# Swaps in a nanobody against a DUF1491 domain-containing protein

The target was a DUF1491 domain-containing protein from Acuticoccus.

Target sequence: MPRLRAQVWVDAYIRRCRAAGAYVSISRRGDESAGAVFIECLHADGVDLYGPRMREDGARAFERILERVPGFEVAERIEREAKFDSDLWLVTVEDREGRVFLMDDEVG

Starting nanobody, numbered sequentially along the chain: QVQLQESGGGLVQAGGSLRLSCAASGSIASMLGMDWDRQAPGKQRELVATIYRLGWTNYADSVKGRFTISRDNAKNTVYLQMNSLKPEDTAVYYCNARPPSGSTPSGYYWGQGTQVTVSS

Computed backbone of the complex, before any changes:
């Protein structure tokens, strides 16, 4: 079963966040088709970073790889990831309560 | 593109107060967050305080109740009011800002830092 193109998934995720009242933007644009997606969540207690997780069915899923860290740590991590994958996307969500707006089957 | 410049650091006795300022060369109203970080010699950089675009704030446990972050969007300046200073607060203090969106350059704008030294 084909996986959604990165652009399509990101656009749908942005609409989901905005419908829930969160502010969201694309901080780094990646490859429209196969780009890996990272999600940065700015919230009152710090910054979380979600990175891609493998699923056997090929659907996009995520794991939290940094939790409640200073924003500069997320920036440094993304720089390291981009050295290996220059096609990555970074989506930034602002939500005071730390909601990430991922479905249960999208989080490992 | 946006430059940040810290000021207000210096030498102060324990128990004293300082107010740091971070002047931006452009608008700060749309920045997703603005932070004060600090780094003492031989130690890792640590977050001190954050003020987010939407108005909420966060503080390191070590400074809660003593430090206050605030901003004045009309003056494009962020402040750190530091009260009841302790020798452990001695560090270089950095201001940084996260822009609202920026495929390039990604990441934070950084100031040059201002030294705070608290004598016992």
């Amino acid at each position: 079963m084909p996986r959604l193109r990165a652009q399509v998934w990101v656009d749908a995720y942005i609409r989901r966040c905005r419908a829930a009242g969160a502010y969201v933007s694309i901080s780094r644009r990646g490859d429209e088709s196969a780009g890996a997606v990272f999600i940065e969540c700015l919230h009152a207690d710090g910054v979380d970073l979600y990175g891609p997780r493998m699923r056997e069915d090929g659907a996009r899923a995520f794991e939290r790889i940094l939790e409640r860290v200073p924003g500069f740590e997320v920036a440094e991590r993304i720089e390291r990831e981009a050295k290996f994958d220059s096609d990555l996307w970074l989506v930034t969500v602002e939500d005071r309560e730390g909601r990430v707006f991922l479905m249960d089957d999208e989080v490992g | 593109q946006v430059q940040l410049q810290e000021s207000g650091g210096g030498l102060v006795q324990a128990g004293g107060s300082l107010r740091l300022s971070c002047a931006a060369s452009g608008s700060i109203a749309s920045m997703l967050g603005m932070d004060w970080d600090r780094q003492a010699p031989g130690k890792q950089r640590e977050l001190v305080a954050t003020i987010y675009r939407l108005g909420w704030t966060n503080y390191a446990d070590s400074v809660k109740g003593r430090f206050t972050i605030s901003r004045d969007n009309a003056k494009n300046t962020v402040y750190l009011q530091m009260n009841s200073l302790k020798p452990e607060d001695t560090a270089v203090y950095y201001c940084n800002a996260r822009p609202p969106s920026g495929s390039t350059p990604s990441g934070y704008y950084w100031g040059q830092g201002t030294q705070v030294t608290v004598s016992s």

All structures and changes in binding were computed predictions, not measurements.

## Trial 1: Asp35→Leu/Tyr108→Ser

Asp35→Leu/Tyr108→Ser was predicted to be strongly deleterious. In the starting nanobody, CDR3 Tyr108 lay against Gly71 and Ala75 of a target helix, while CDR1 Asp35 only grazed Gly71. The variant had no reliable modelled position on the target. Serine cannot cover a helix surface as an aromatic ring can, but either swap could have been responsible.

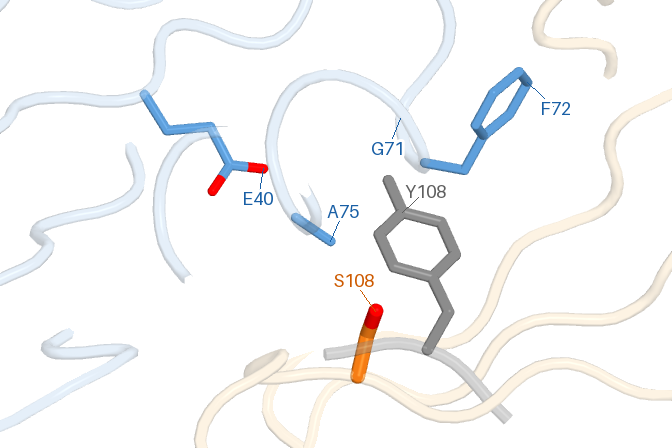
Tyr108→Ser, with the old side chain in gray, the new one in orange, and target Glu40, Gly71, Phe72 and Ala75 in blue. Only one of the repeated predictions is pictured each time, with dashes for its possible hydrogen bonds; the text counts only contacts that most of the models share.

## Trial 2: Leu32→Lys

The prediction for Leu32→Lys in CDR1 was strongly deleterious. Leucine had rested on target strand residues Leu42 and Thr92, and with lysine no convincing complex emerged. This largely nonpolar contact probably offered little compensation for taking a charged group out of water.

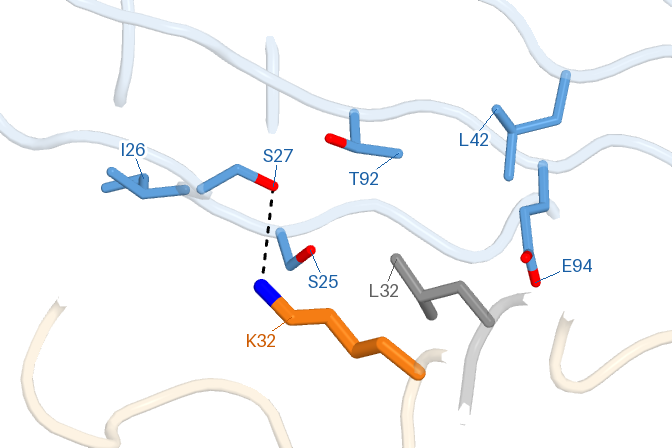
Leu32→Lys with target Ser27, Leu42, Thr92 and Glu94.

## Trial 3: Asp35→Thr

Asp35→Thr was predicted to be deleterious. The aspartate had only a marginal contact with target Gly71, yet threonine left the binder's placement uncertain. So small a contact did not explain the result.

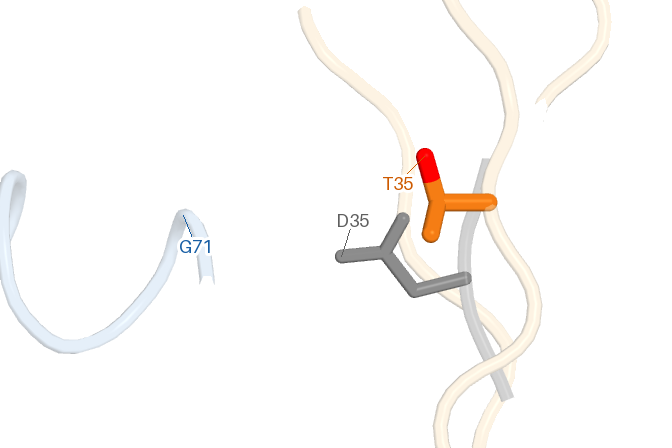
Asp35→Thr with target Gly71.

## Trial 4: Tyr52→Met

In CDR2, Tyr52→Met had a deleterious predicted effect. Tyrosine had leaned on target Leu42 and His43 and hydrogen-bonded to the His43 backbone. The methionine variant could not be placed reliably, suggesting that a flexible chain was a poor substitute for a flat ring against this strand.

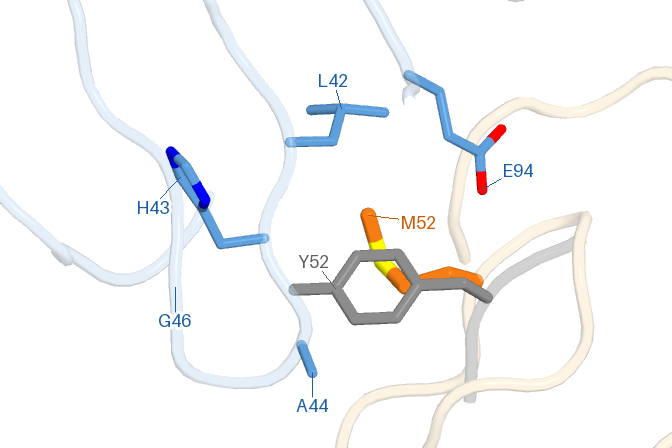
Tyr52→Met with target Leu42, His43 and Ala44.

## Trial 5: Ser101→Arg/Ser106→His

The CDR3 pair Ser101→Arg/Ser106→His was predicted to be highly deleterious. Ser101 had just brushed target Ile26, and Ser106 had no consistent partner. The variant gave no dependable complex. Larger side chains may have crowded or reshaped the loop, but the old contacts did not explain the loss or single out either swap.

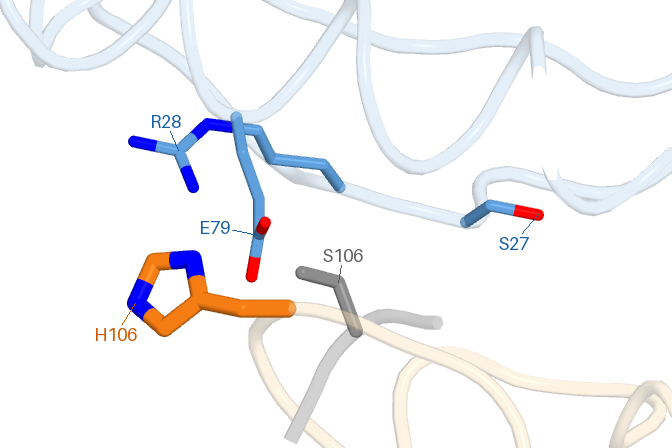
Ser106→His, with the variant overlaid on the earlier design's pose, and target Ser27, Arg28 and Glu79.

## Trial 6: Asp35→Gly

A strongly deleterious effect was predicted for Asp35→Gly. Removing a side chain that scarcely reached target Gly71 left the whole binding arrangement in doubt. Since threonine had also fared poorly, aspartate may have supported the nanobody's own local structure.

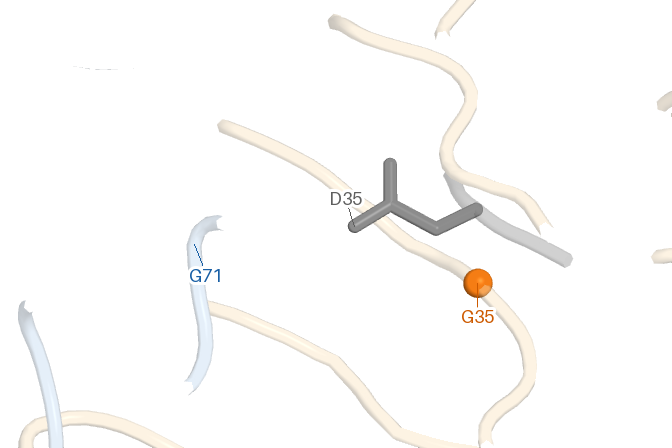
Asp35→Gly with target Gly71.

## Trial 7: Thr104→Gly

Thr104→Gly was predicted to be beneficial, and the variant replaced the starting nanobody as the working design. Neither residue made a lasting target contact at this CDR3 position, so contacts did not explain the gain. Glycine allows backbone angles that threonine disfavors and may have helped the loop turn.

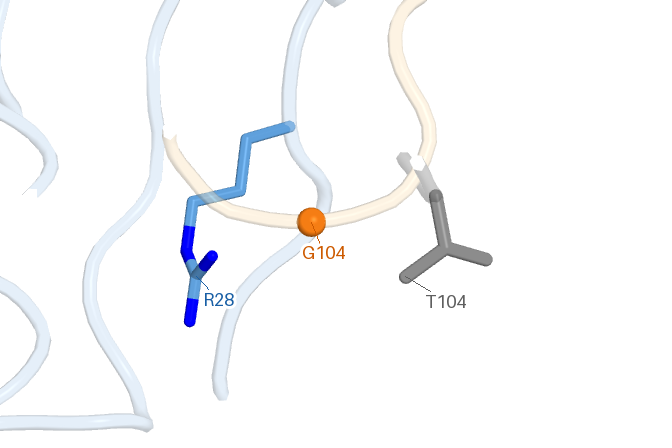
Thr104→Gly, with the old binder overlaid on the new pose, and target Arg28.

## Trial 8: Arg98→His

Against the new working design, Arg98→His was predicted to be severely deleterious. This CDR3 arginine had formed a salt bridge with target Glu40 and hydrogen bonds with target Ser27 and Thr92, all on strands. No well-defined complex remained with histidine, which is shorter and mostly uncharged and probably could not maintain that network.

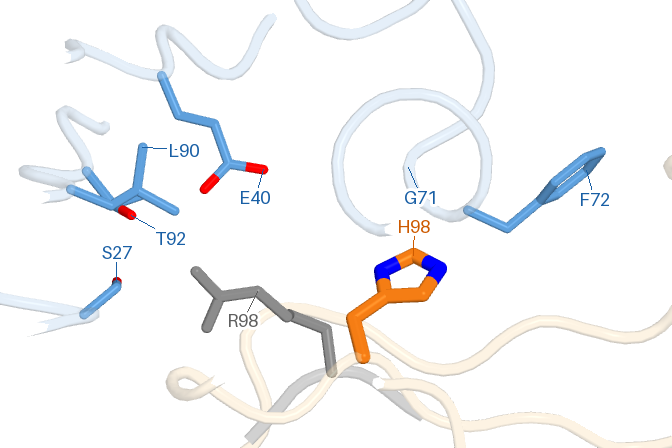
Arg98→His with target Ser27, Glu40 and Thr92.

## Trial 9: Tyr52→Phe/Arg98→His

Together, Tyr52→Phe/Arg98→His were predicted to be strongly deleterious. The swaps removed the tyrosine's hydroxyl near target His43 and the arginine that paired with target Glu40, and the binder's position became uncertain. Arg98→His alone had done similar damage, so this trial revealed little about phenylalanine.

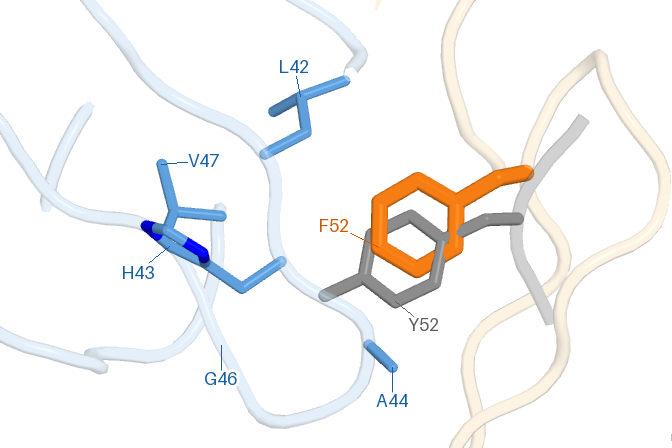
Tyr52→Phe with target Leu42, His43, Gly46 and Val47.

## Trial 10: Leu54→Trp

Leu54→Trp in CDR2 came out as highly deleterious in the prediction. Leucine had sat against target Tyr23, whereas the tryptophan variant found no credible fit. Both side chains are hydrophobic, so the bulk and rigidity of the indole ring were plausible causes.

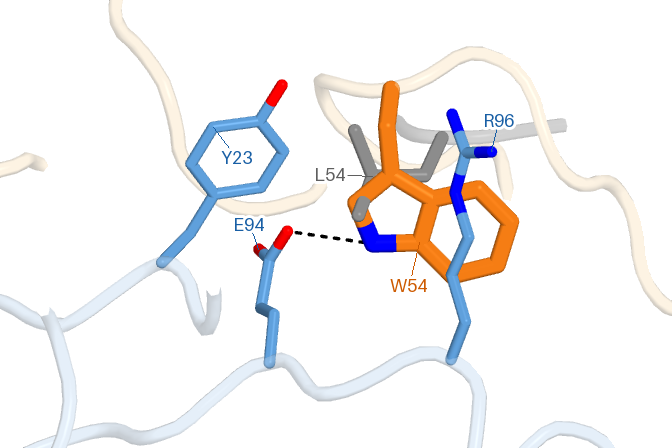
Leu54→Trp with target Tyr23, Glu94 and Arg96.

## Trial 11: Gly33→Ser/Tyr52→Phe

Gly33→Ser/Tyr52→Phe was predicted to be strongly beneficial, and both swaps entered the working design. Phe52 kept tyrosine's contact with target Leu42, gave up the packing and hydrogen bond at His43, and settled against target Gly46 and Val47. Binder Leu54 also gained contact with target Glu94.

Losing the hydroxyl may have freed the ring to take a more nonpolar seat. CDR1 position 33 had no regular target contact before or after, but serine could have shaped that loop, so neither swap could be given sole credit.

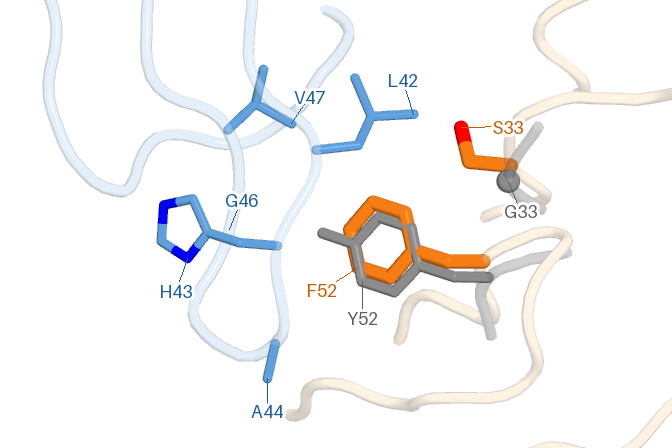
Gly33→Ser/Tyr52→Phe with target Leu42, His43, Gly46 and Val47.

## Trial 12: Asn58→Tyr

For Asn58→Tyr in CDR2, the predicted effect was strongly deleterious. Asparagine had touched target loop residue Asp45 and hydrogen-bonded to its backbone. Tyrosine lay against target Ala44 and Asp45 without that bond, while binder Phe52 lost target Gly46 and binder Leu54 lost target Glu94. The larger ring apparently cost a polar anchor and disturbed its neighbors.

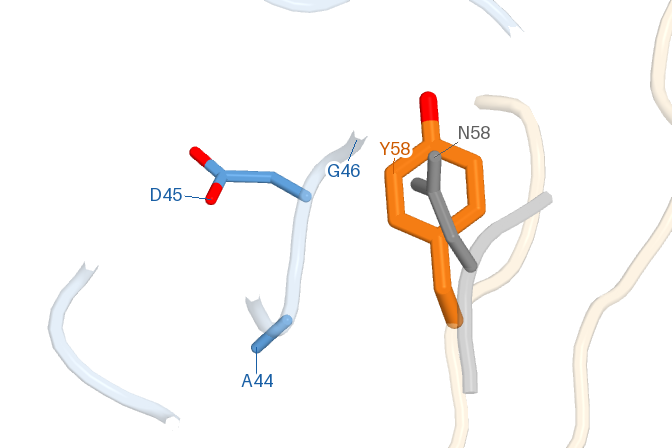
Asn58→Tyr with target Ala44, Asp45 and Gly46.

## Trial 13: Leu32→Asp

Leu32→Asp was predicted to be severely deleterious. Leucine contacted target Thr92 in the working design, and aspartate yielded no trustworthy bound arrangement. Both charges had now fared badly here, consistent with a need for a nonpolar side chain.

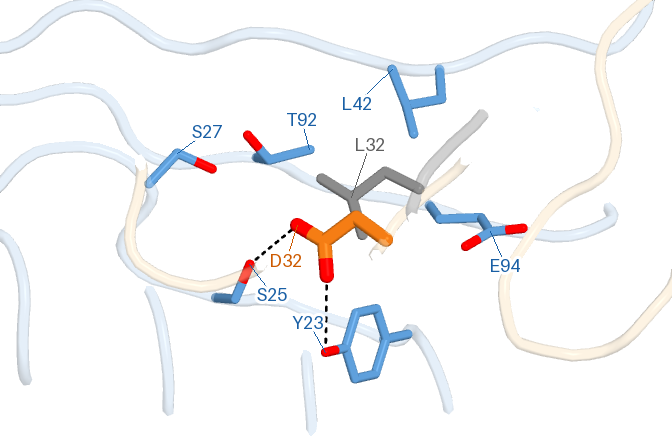
Leu32→Asp with target Leu42, Thr92 and Glu94.

## Trial 14: Gly102→Leu

A beneficial effect was predicted for Gly102→Leu, which was carried forward. This CDR3 position kept its backbone hydrogen bond to the backbone of target Ser27, and the new side chain reached Ala75 on the target's helix and Leu90 on a strand. Binder Pro105 also came against target Phe72. Leucine probably filled nonpolar space that glycine had left empty.

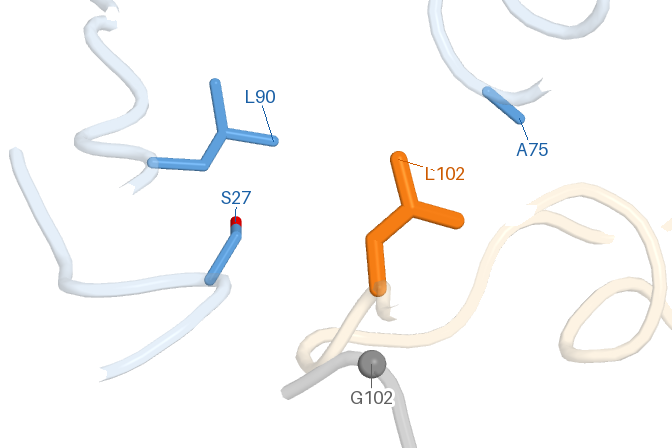
Gly102→Leu with target Ser27, Ala75 and Leu90.

## Trial 15: Leu32→Val/Pro100→Thr

The pair Leu32→Val/Pro100→Thr was predicted to be deleterious. Where leucine had pressed against target Leu42, valine only skimmed Leu42 and Glu94. In CDR3, threonine preserved proline's backbone hydrogen bond to target Ser27. Binder Arg53 gained contact with target Tyr23, but binder Phe52 lost target Gly46. Valine's shorter reach, the loss of proline's rigidity, or both may have mattered.

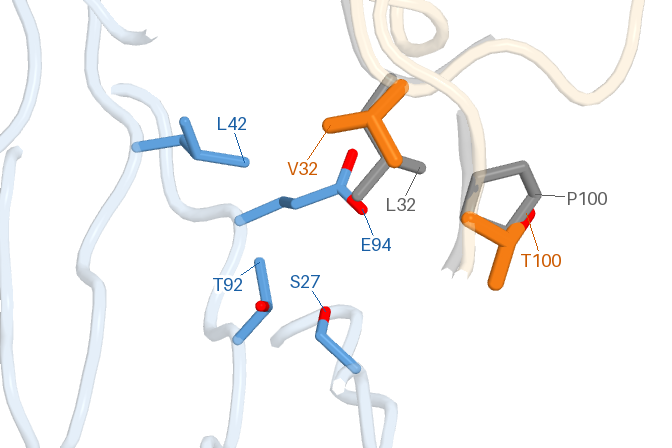
Leu32→Val/Pro100→Thr with target Ser27, Leu42, Thr92 and Glu94.

## Trial 16: Phe52→His

Phe52→His had a deleterious predicted outcome. Histidine stayed on target Leu42 but exchanged Gly46 and Val47 for contact and a hydrogen bond with target Glu94. Other contacts appeared, including a hydrogen bond from binder Arg98 to target Thr92. However, binder Leu102 left target Leu90, and binder Pro105 left target Phe72 and Ala75. The added hydrogen bonds apparently did not repay the lost nonpolar packing.

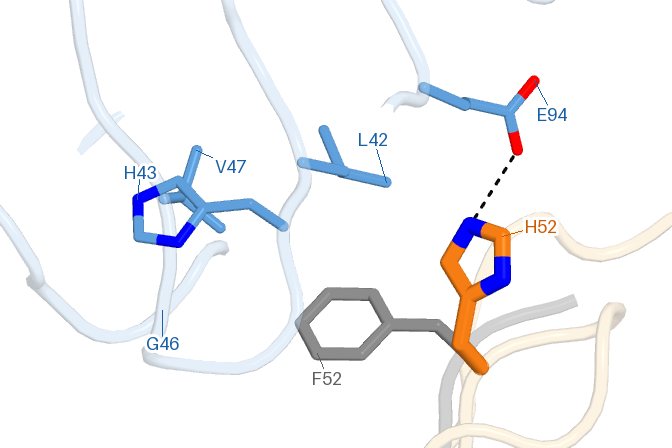
Phe52→His with target Leu42, Gly46, Val47 and Glu94.

## Trial 17: Ser103→Thr

Ser103→Thr was predicted to be neutral and was not kept. This CDR3 serine had lightly touched target Arg28 and Ile78, and threonine grazed only Arg28. An extra methyl group seemed to matter little at the fringe of the interface.

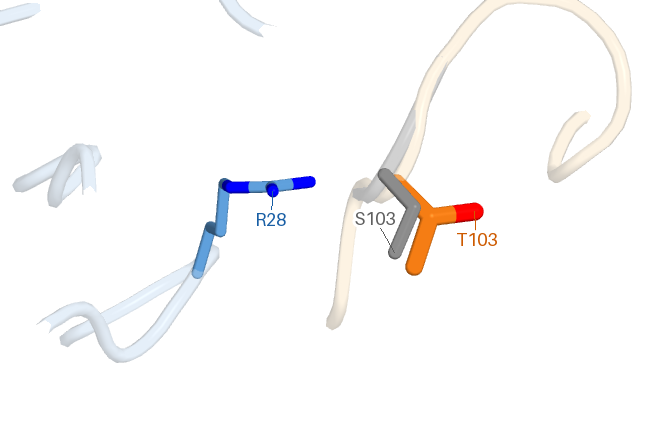
Ser103→Thr with target Arg28.

## Trial 18: Leu102→Asn

The prediction for Leu102→Asn was deleterious. Asparagine lost the packing against target Ala75 and Leu90, and the backbone hydrogen bond with target Ser27 faded to a glancing contact. Binder Pro105 also lost target Phe72, Ala75 and Glu76, although binder Tyr108 gained target Gly71. Asparagine is close to leucine in size, so its polarity was the likelier problem.

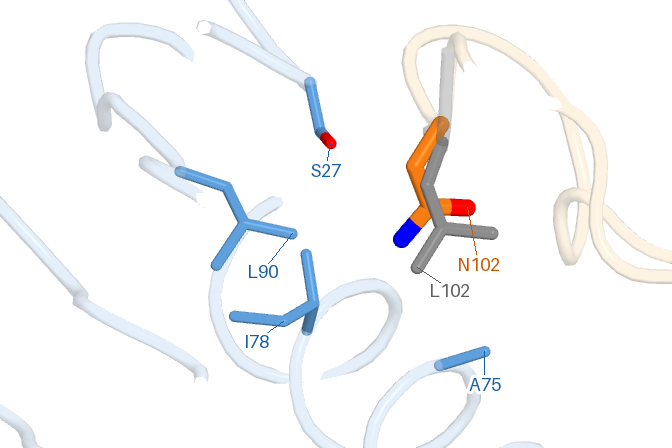
Leu102→Asn with target Ser27, Ala75, Ile78 and Leu90.

## Trial 19: Leu102→Ile

Leu102→Ile was predicted to be essentially neutral, and leucine stayed. Isoleucine retained the backbone bond to target Ser27 and the contact with target Leu90, though not that with Ala75. Nonpolar character appeared to matter more here than exact branching.

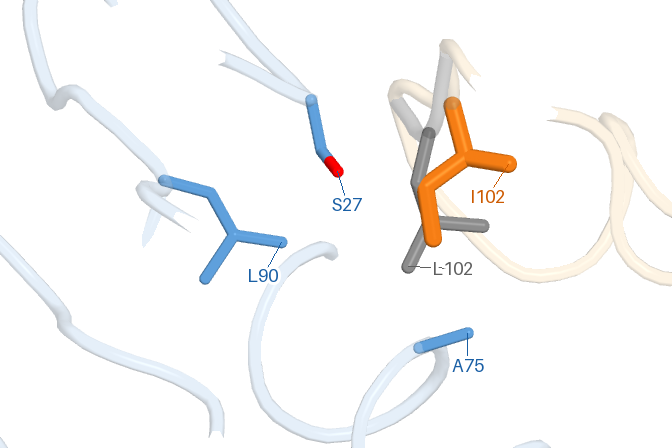
Leu102→Ile with target Ser27, Ala75 and Leu90.

## The final design: Gly33→Ser/Tyr52→Phe/Gly102→Leu/Thr104→Gly

The best design combined the swaps from trials 7, 11 and 14. It was predicted to be a large improvement over the start, with a confidently modelled interface.

Final sequence: QVQLQESGGGLVQAGGSLRLSCAASGSIASMLSMDWDRQAPGKQRELVATIFRLGWTNYADSVKGRFTISRDNAKNTVYLQMNSLKPEDTAVYYCNARPPSLSGPSGYYWGQGTQVTVSS

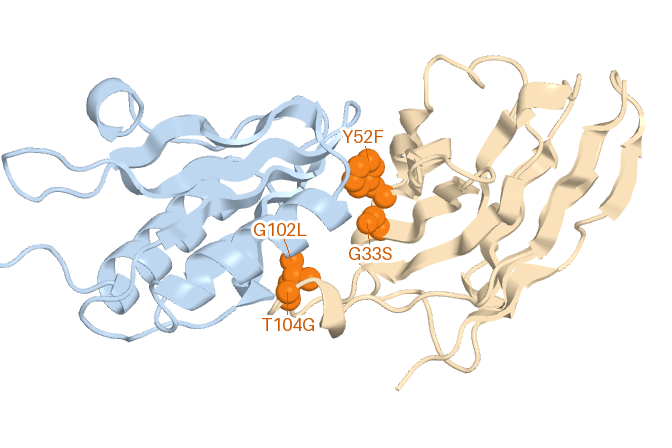
The whole final complex, with the target in pale blue, the binder in pale orange, and side chains that differ from the start as orange spheres.

## What the predictions favored in a binder

Against the target's strands, the predictions favored nonpolar side chains of suitable size: binder Leu32 on target Leu42, Leu54 on target Tyr23, and Phe52, introduced together with Ser33, on target Leu42, Gly46 and Val47. Binder position 102 suited leucine or isoleucine against target Leu90.

The favored polar anchors were binder Arg98, linked to target Glu40 and Ser27, and binder Asn58, bonded to the backbone of target Asp45. The binder's backbone at positions 100 and 102 also held target Ser27. Binder Asp35 and Gly104 were preferred despite little or no target contact.

Other binder residues carried modelled contacts but were never swapped alone. Pro105, Tyr108 and Trp110 covered the target helix around Phe72, Trp56 spanned target residues 42–44 and 94–96, and Arg53 formed a salt bridge with target Glu94.

The predictions disfavored charge at binder position 32, methionine or histidine at 52, tryptophan at 54, tyrosine at 58, histidine at 98 and asparagine at 102. They also argued against replacing Asp35 or enlarging Ser101 and Ser106 together.